Q: What surface of the target does this binder cover?

A: It covers a mostly helical patch on a RidA family protein from Chloroflexota, where exposed hydrophobic side chains lie among acidic and basic ones. The binder is an antibody Fv. Every structure and binding outcome discussed here is a computed prediction, not a measurement.

Q: Here is the target: MEERIISRRNPPGSDSPYSRAVVYGGLVFVSGQVSLDPDTGAFRPGAFAEEAERSLRNLRAALEDAGSSMEKVLKTTVFLADMRDFPTFNEIYRRHFPKDRPARSCIAAKELPFGAKVEIEAVAAV

And here is the starting antibody: VH: QVQLQQSGPELEKPGASVKISCKASGYTFTDHNMNWVKQSHGKSLEWIGLIDTEFGFASYNQKFRGKATLTVDKSSSTAYMDLLSLTSEDSAVYFCARPDDESLGAAYWGSGTPVTVSS VL: DIELTQSPAIMSASPGEKVTMTCSASSSVFAMHWYQQKSGTSPKRWIYDTSKLASGVPGRFSGSGSGNSYSLTISSVEAEDDATYYCQQTDDIPYTFGSGTKVEIK

The two are predicted to dock like this:
């Protein structure tokens, strides 16, 4: 019987109704990351590029806290507030996955939490 | 060194179409989006749109939808802009420009392609 | 669309004078870029992300601002600063430009 492992390293002051990441069966499942301040947990609105960069850095941090890395990501799912930002997102995203690119889905959502411009989740190997 | 080499001046009649090229060198073409900018004589710069050079996905200023079409040819590292149904208001200099890794502010600009639409 | 209004449209300055121009945004933005354009040439990135000088830009140039109001300052103008300066935002598509400030050096 495999053990279920839950990483609960939420930002200070966070009272989230979900885990930041869950580890099971050699896989890491990371909750969607938005432009939260890593120290305070507060949402930091910004230009699209700034929110995308911060969301990707938050994803990296969540993966590392769960014993994984960006290099071990197998699948990403990307939610954009506006598909017109797809070219800019891709330019930023390529810098975070310079070698082995994970599988990816990318869609436009009607709304994201906090009015975020981008949210990204991942599944990775441990 | 990064270079953006644009096609030469165009003189066209109203109602015609024109295709402007922007050949990139000195970097991996698919690493950076390409922006297009219009400058009418005596007027400010207008952002037309940008294109993802790897996937060919373009995003436009709504003002230029139906007027401009952005495409790329990855094999020749060349971005293109088609201008349709030309009028005298399309007479301008057209620039291609790309950002760098530090900022979306355009770090590199083409020399510009003048387009003149005769009346 | 985010509209950028530059002021003044035209200014004159003598060598050694301090010059300040402004760029006002119709909606709050997080950063502003500035370009220098001399007659008959392509624009050049001058200041990016509000306050960072592009490579080769003299230290007499500075940028500042936040929210709806941004400025470019030349602490002591020189003859080579005769040009038009444009602001641009890249917060939201379309990535609009300001109308420009033309600086004429006497």
């Amino acid at each position: 019987m495999e053990e279920r492992i839950i990483s609960r390293r939420n930002p200070p002051g966070s009272d989230s109704p979900y885990s930041r990441a869950v580890v099971y069966g050699g896989l890491v499942f990371v909750s969607g990351q938005v432009s939260l301040d890593p120290d305070t947990g507060a949402f930091r609105p910004g230009a699209f590029a700034e929110e995308a960069e911060r969301s990707l850095r938050n994803l990296r941090a969540a993966l590392e806290d769960a014993g994984s890395s960006m290099e071990k990501v197998l699948k990403t799912t990307v939610f954009l507030a506006d598909m017109r930002d797809f070219p800019t997102f891709n330019e930023i995203y390529r810098r975070h996955f310079p070698k082995d690119r994970p599988a990816r889905s990318c869609i436009a959502a009607k709304e994201l939490p906090f009015g975020a411009k981008v949210e990204i989740e991942a599944v990775a190997a441990v | 060194q990064v270079q953006l080499q644009q096609s030469g001046p165009e003189l066209e009649k109203p109602g015609a179409s024109v295709k402007i090229s922007c050949k990139a060198s000195g970097y991996t073409f698919t690493d950076h989006n390409m922006n297009w900018v219009k400058q009418s004589h005596g007027k400010s710069l207008e952002w037309i749109g940008l294109i993802d050079t790897e996937f060919g996905f373009a995003s436009y200023n709504q003002k230029f939808r139906g007027k401009a079409t952005l495409t790329v040819d990855k094999s020749s590292s060349t971005a293109y802009m088609d201008l349709l149904s030309l009028t005298s208001e399309d007479s301008a200099v057209y620039f291609c420009a790309r950002p760098d890794d530090e900022s979306l502010g355009a770090a590199y600009w083409g020399s510009g392609t003048p387009v003149t639409v005769s009346s | 669309d985010i509209e950028l209004t530059q002021s003044p449209a035209i200014m004159s300055a003598s060598p050694g004078e301090k010059v300040t121009m402004t760029c006002s945004a119709s909606s709050s933005v997080f950063a502003m870029h500035w370009y220098q354009q001399k007659s008959g040439t392509s624009p050049k990135r001058w200041i990016y992300d509000t306050s960072k000088l592009a490579s080769g830009v003299p230290g007499r140039f500075s940028g500042s601002g936040s929210g709806n109001s941004y400025s470019l300052t030349i602490s002591s103008v020189e003859a080579e600063d005769d040009a038009t300066y444009y602001c641009q935002q890249t917060d939201d598509i379309p990535y609009t430009f300001g109308s420009g400030t033309k600086v004429e050096i006497k």

With each chain numbered sequentially, how do they meet?

A: The heavy chain's CDR loops gather around target Phe86, Pro87 and Glu91 and reach out to target Arg94 and Arg101. The light chain's CDR-L3 meets target Ala47, Arg84 and Thr88. This design is the first template, meaning the best so far, and each step is judged against the template it modifies.

Q: What does heavy Leu50→His, in CDR-H2, do?

A: It is predicted to be advantageous and becomes the template. Leucine rests against target Pro87, while histidine reaches target Thr88 as well. A polar side chain may suit the neighbourhood of that threonine's hydroxyl better than pure hydrocarbon. The gain comes despite light Asp91 now lying near another acid, target Glu50.

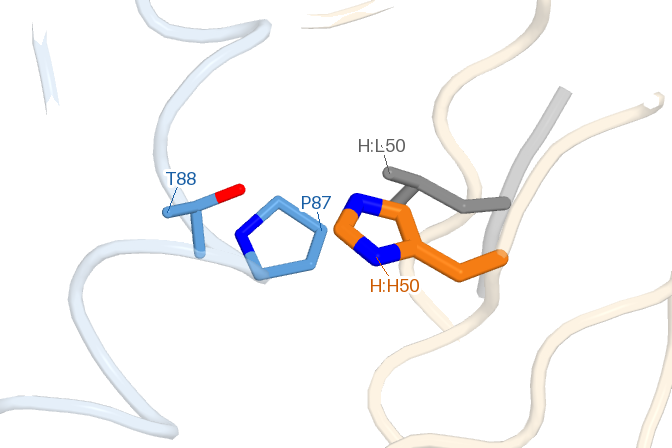
Heavy Leu50→His is shown with the old side chain in gray, the new one in orange, and target Pro87 and Thr88 in blue. Each close-up shows one of several predicted models, with close polar atoms joined by dashes; the text follows the consensus of the predictions, so the two can differ.

Q: How about heavy Leu104→Thr, in CDR-H3?

A: This mutation is predicted to be damaging, so leucine stays. Leucine lies against target Glu91 and Ile92, whereas threonine only grazes target Arg95. The shorter, more polar side chain probably leaves that stretch of helix uncovered. Light Asp92 is no longer close to the similarly charged target Asp85, but that does not compensate.

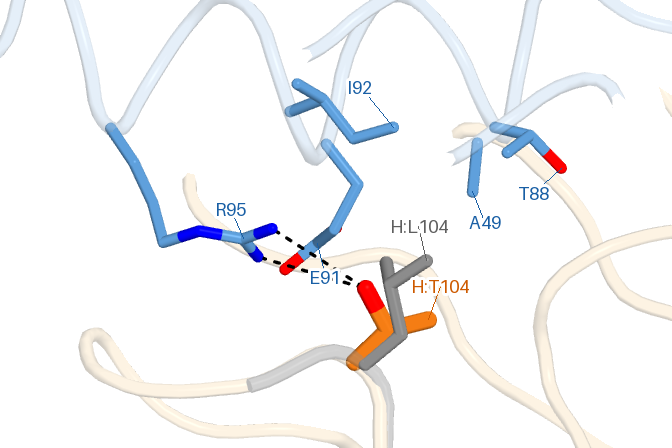
Heavy Leu104→Thr is shown with target Ala49, Thr88, Glu91, Ile92 and Arg95.

Q: And light Asp91→Gly, in CDR-L3?

A: The step is predicted to be advantageous, and the template now carries light Gly91 alongside heavy His50. Aspartate touches target Ala47 but holds its negative charge near target Glu50. Glycine gives up that touch while keeping the backbone-to-backbone hydrogen bonds to target Phe48 and Ala49. Light Asp92 also ceases to sit near target Asp85. Reduced repulsion plausibly contributes, as may glycine's flexibility.

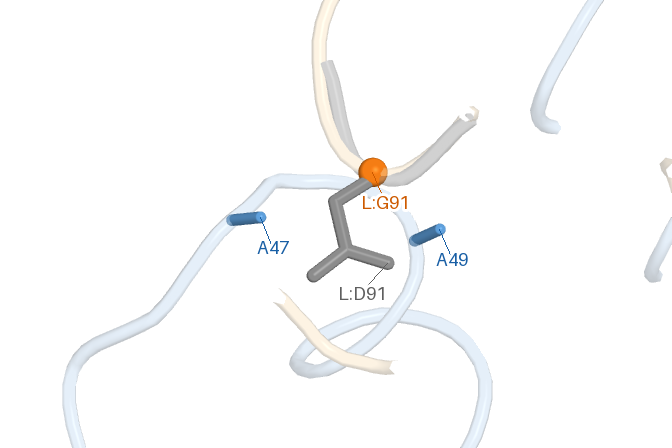
Light Asp91→Gly appears beside target Ala47 and Ala49.

Q: What follows from heavy Asn33→Arg, in CDR-H1?

A: It is predicted to be severely damaging and is dropped. Asparagine nestles against target Pro87 and Glu91, hydrogen bonding to the proline's backbone while its own backbone bonds to the glutamate. With arginine, the antibody cannot be placed reliably, so the new contacts are unknown. Arginine may simply be too long for this close fit.

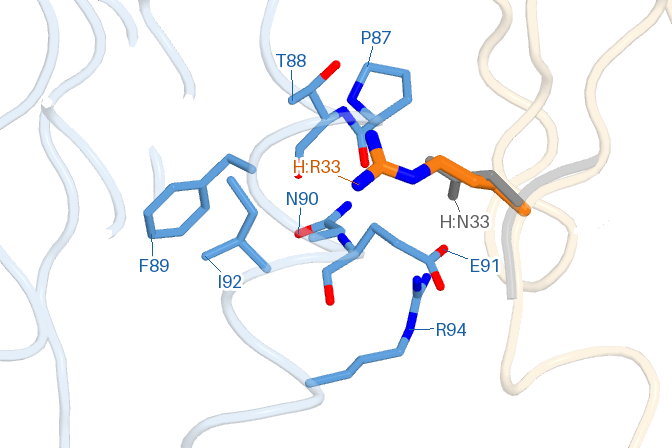
Heavy Asn33→Arg is laid onto the earlier design's pose, with target Pro87 through Ile92 and Arg94.

Q: What if heavy position 50 changes again, with His50→Gln?

A: Glutamine is predicted to be tolerated, with no real gain, so the template keeps histidine. Each rests on target Pro87, but glutamine hydrogen bonds to target Thr88 where histidine leans against it. Heavy Ser59 also comes into contact with that proline. The two polar side chains seem to serve about equally well.

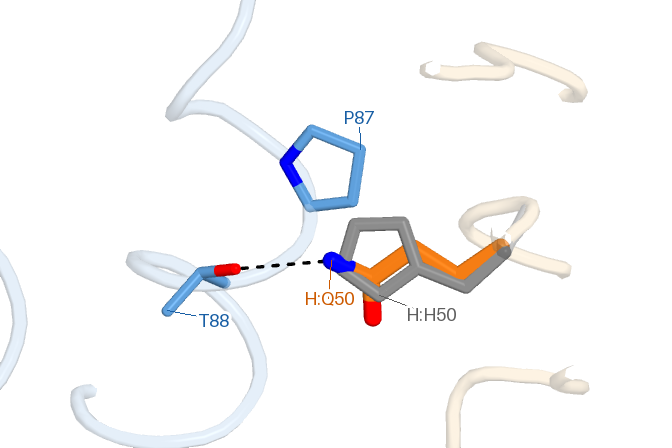
Heavy His50→Gln is drawn with target Pro87 and Thr88.

Q: How does heavy Phe55→Leu fare, in the same loop?

A: The prediction is neutral, leaving the template unchanged. Leucine takes over phenylalanine's contact with target Phe86, and heavy Ser59 again meets target Pro87. This suggests that the hydrophobic contact does not depend on pairing aromatic rings.

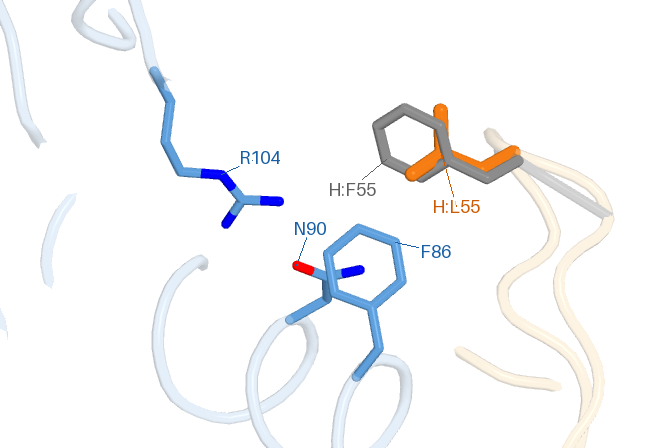
Heavy Phe55→Leu is shown near target Phe86, Asn90 and Arg104.

Q: What about reversing a charge in CDR-H1, with heavy Asp31→Arg?

A: That is predicted to be tolerated, though with no benefit it is not kept. Aspartate forms a salt bridge with target Arg101, and arginine puts a positive charge near it instead. The contacts do not explain why so little changes. Perhaps water screens the charges here.

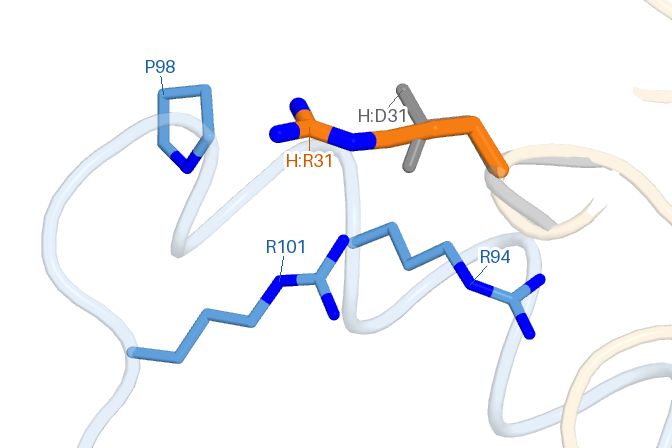
Heavy Asp31→Arg appears with target Arg94, Pro98 and Arg101.

Q: And heavy Phe57→Tyr, in CDR-H2?

A: It is predicted to be neutral, and phenylalanine remains. Either ring lies across target Met83, Phe86 and Pro87. Tyrosine adds a hydrogen bond to the backbone of that methionine, which may only repay the cost of taking its hydroxyl out of water.

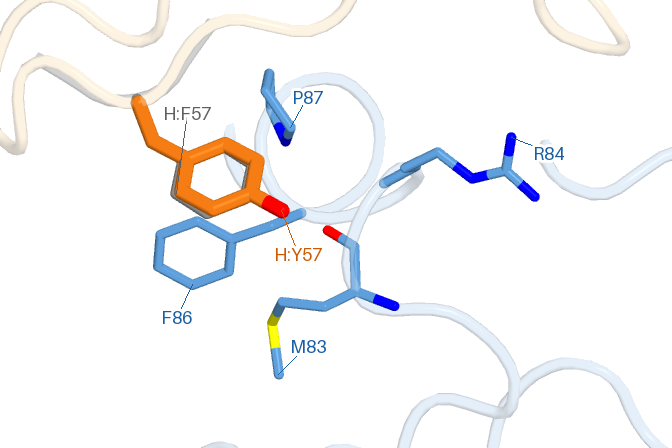
Heavy Phe57→Tyr is drawn with target Met83, Arg84, Phe86 and Pro87.

Q: What happens with heavy His50→Asn?

A: Asparagine is predicted to be tolerated, about level with histidine, which stays. It keeps the contact with target Pro87 but loses target Thr88. Elsewhere, heavy Ser59 meets the proline and light Asp92 gains a salt bridge to target Lys117. Since histidine, glutamine and asparagine perform alike, polarity may explain the earlier gain over leucine better than reaching the threonine does.

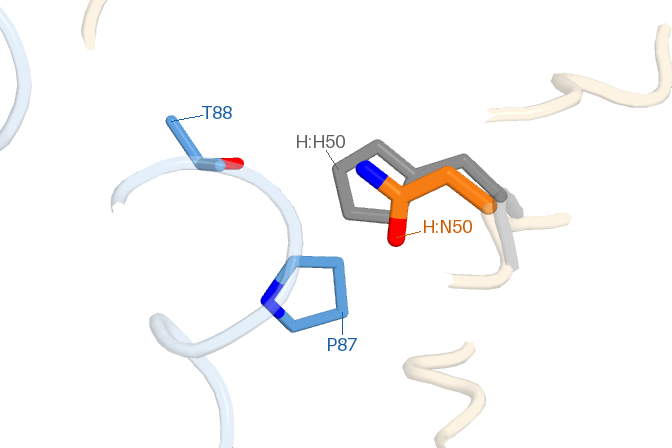
Heavy His50→Asn is shown beside target Pro87 and Thr88.

Q: Back in CDR-L3, what does light Ile93→Tyr do?

A: The mutation is predicted to be damaging and is set aside. Tyrosine lies against target Arg84, as isoleucine does. Heavy Ser59 gains contact with target Pro87 and light Asp92 pairs with target Lys117, but heavy His32 no longer presses on target Glu91. The bulkier ring may shift how the antibody sits, though the local contact offers no clear explanation.

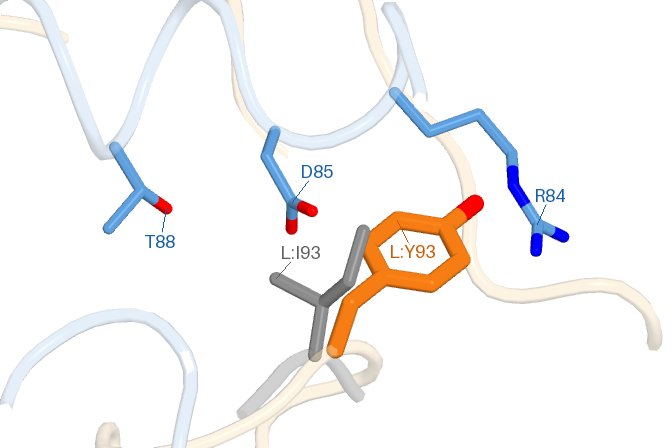
Light Ile93→Tyr appears with target Arg84, Asp85 and Thr88.

Q: How about light Gly91→Leu?

A: Leucine is predicted to be damaging, so the template retains glycine. The backbone bonds to target Phe48 and Ala49 survive, and the new side chain touches target Ala47 and Ala49, yet heavy His32 loses its packing against target Glu91. With both aspartate and uncharged leucine trailing glycine, charge is unlikely to be the whole story. Small size or backbone freedom probably matters too.

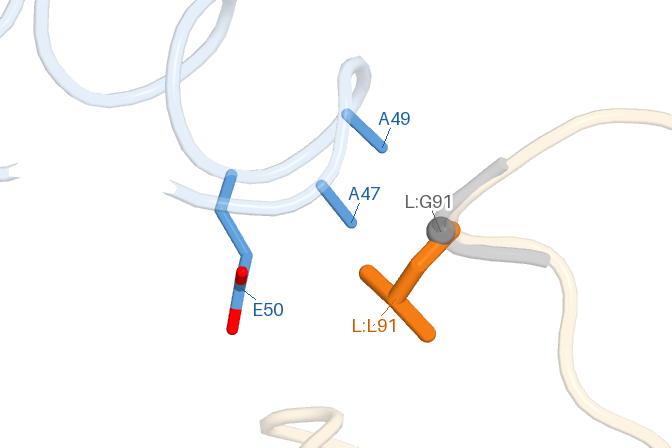
Light Gly91→Leu is drawn near target Ala47, Ala49 and Glu50.

Q: And light Ile93→Ser?

A: This step is also predicted to be damaging, and isoleucine stays. Serine loses the contact with target Arg84 and finds no lasting replacement. Heavy Ser59 meets target Pro87, while heavy His32 stops packing against target Glu91. Taken with tyrosine, this suggests that a medium-sized aliphatic group best suits the arginine, whose stem is hydrocarbon.

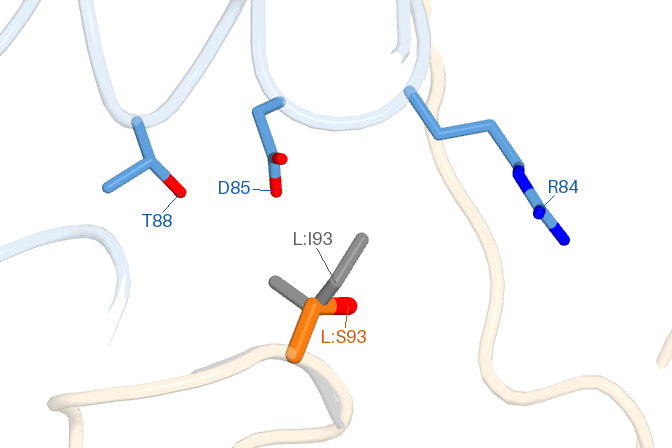
Light Ile93→Ser is shown with target Arg84, Asp85 and Thr88.

Q: What about the neighbouring mutation, light Asp92→Phe?

A: It is predicted to be highly damaging and is not carried forward. Aspartate sits against target Ala47 and hydrogen bonds to the backbone of target Phe48. The variant yields no trustworthy arrangement of the complex. A phenyl ring cannot make that bond and needs more room, either of which could be responsible.

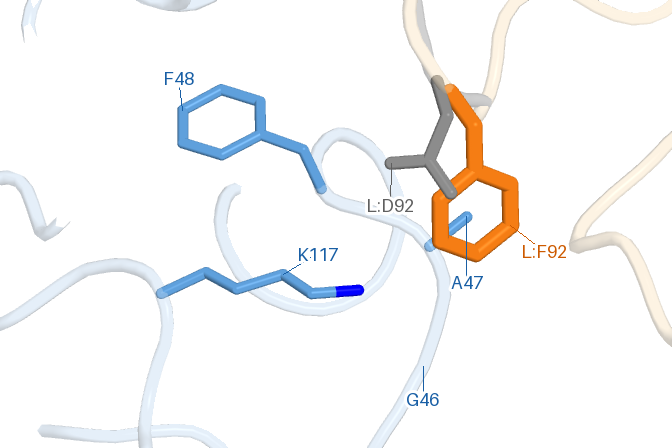
Light Asp92→Phe is laid onto the earlier design's pose, with target Gly46, Ala47, Phe48 and Lys117.

Q: What comes of light Thr90→Phe, also in CDR-L3?

A: Phenylalanine here is predicted to be strongly damaging, so threonine remains. Threonine only brushes target Ala49, and phenylalanine only brushes target Ala47, but contacts shift widely. Light Gly91 loses its backbone bond to target Ala49, heavy His50 leaves target Thr88, and heavy Leu104 leaves target Ile92. New contacts from heavy His50 and Ser59 to target Arg84, and a salt bridge from heavy Glu54 to target Arg94, do not make up for it. The large ring may distort the loop and unsettle both chains.

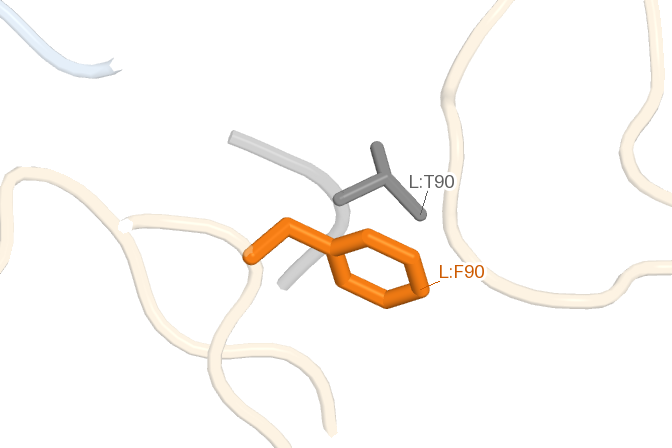
Light Thr90→Phe is shown with no target residue close enough to be drawn.

Q: How does heavy Phe55→Trp compare with the template?

A: It is predicted to be tolerated without improving on it, so it is not adopted. Tryptophan rests on target Phe86 just as phenylalanine does. There appears to be room for the larger ring, but it finds no new partner.

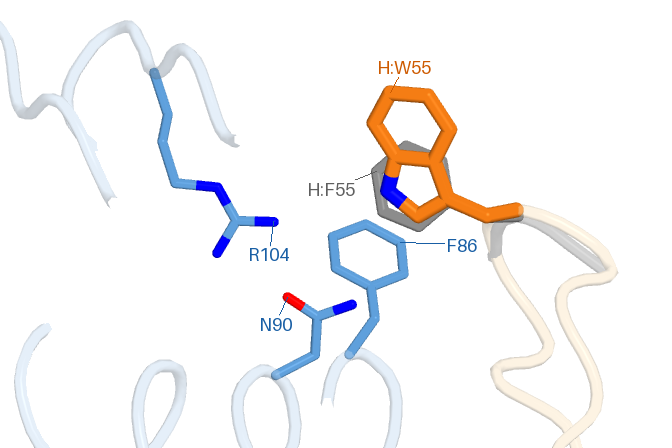
Heavy Phe55→Trp appears beside target Phe86, Asn90 and Arg104.

Q: And heavy Asp52→Met, in CDR-H2?

A: This one is predicted to be severely damaging, and aspartate stays. Aspartate lies against target Pro87 and Asn90, hydrogen bonds to that asparagine and forms a salt bridge with target Arg94. Methionine keeps the packing and adds target Phe86, but loses the polar bonds. Heavy Asp31 also loses its salt bridge to target Arg101, while heavy His32 and Phe55 stop packing against target Glu91 and Phe86, respectively. The short acidic side chain probably anchors this region in a way that hydrophobic contact cannot.

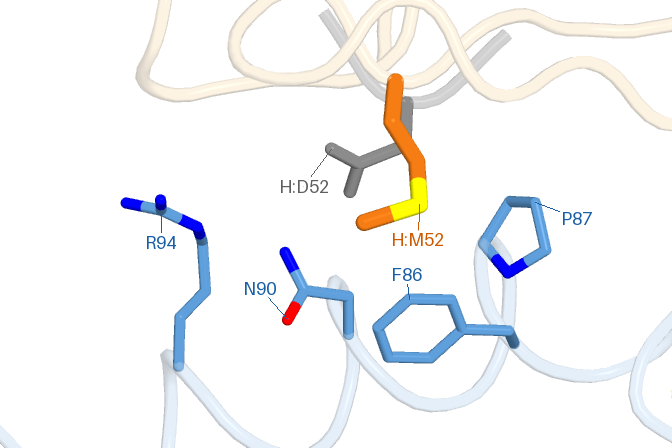
Heavy Asp52→Met is drawn with target Phe86, Pro87, Asn90 and Arg94.

Q: What does heavy Phe55→Met do?

A: Methionine is predicted to be neutral, so the template stands. It preserves the contact with target Phe86, and heavy Ser59 picks up target Pro87. Phenylalanine, leucine, tryptophan and methionine all perform similarly, suggesting that hydrophobic side chains of many shapes will do here.

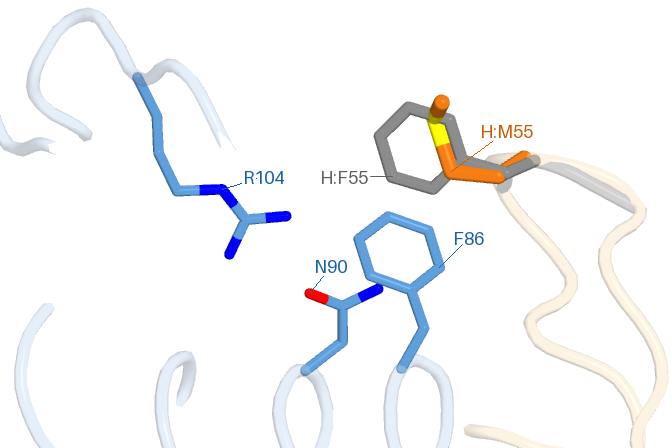
Heavy Phe55→Met is shown with target Phe86, Asn90 and Arg104.

Q: Which design comes out best overall?

A: The one carrying heavy Leu50→His/light Asp91→Gly. It is predicted to be far better than the starting antibody, and its interface is modelled with confidence.

Its sequence is: VH: QVQLQQSGPELEKPGASVKISCKASGYTFTDHNMNWVKQSHGKSLEWIGHIDTEFGFASYNQKFRGKATLTVDKSSSTAYMDLLSLTSEDSAVYFCARPDDESLGAAYWGSGTPVTVSS VL: DIELTQSPAIMSASPGEKVTMTCSASSSVFAMHWYQQKSGTSPKRWIYDTSKLASGVPGRFSGSGSGNSYSLTISSVEAEDDATYYCQQTGDIPYTFGSGTKVEIK

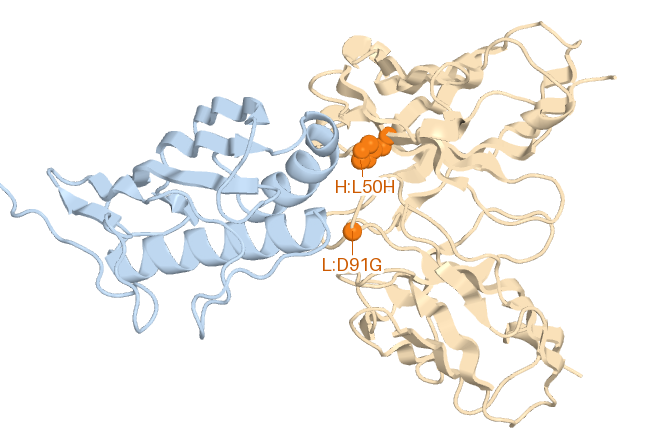
The whole final complex has the target in pale blue and the binder in pale orange, with heavy Leu50→His/light Asp91→Gly marked as orange spheres.

Q: So what does this target want from a binder?

A: In the heavy chain, the predictions favor compact polar residues facing the target helix around Pro87. That means Asn33 for its close hydrogen bonding, Asp52 to engage target Asn90 and Arg94, and histidine, glutamine or asparagine at position 50. Around them they favor hydrophobic cover, with heavy Leu104 over target Glu91 and Ile92. Phenylalanine or tyrosine serves at heavy 57, varied hydrophobic residues serve at heavy 55, and heavy 31 accepts either charge.

In the light chain, they favor a CDR-L3 that lies against the backbone of target Phe48 and Ala49, with a small residue such as threonine at light 90, glycine at 91 and a hydrogen-bonding aspartate at 92. Light Ile93 supplies a medium-sized hydrophobic partner for target Arg84.

They argue against adding bulk at heavy 33 or light 90 through 93, placing an acid at light 91 near target Glu50, swapping heavy Asp52 or light Asp92 for a hydrophobic residue, and shrinking heavy Leu104 or light Ile93 to a small polar one.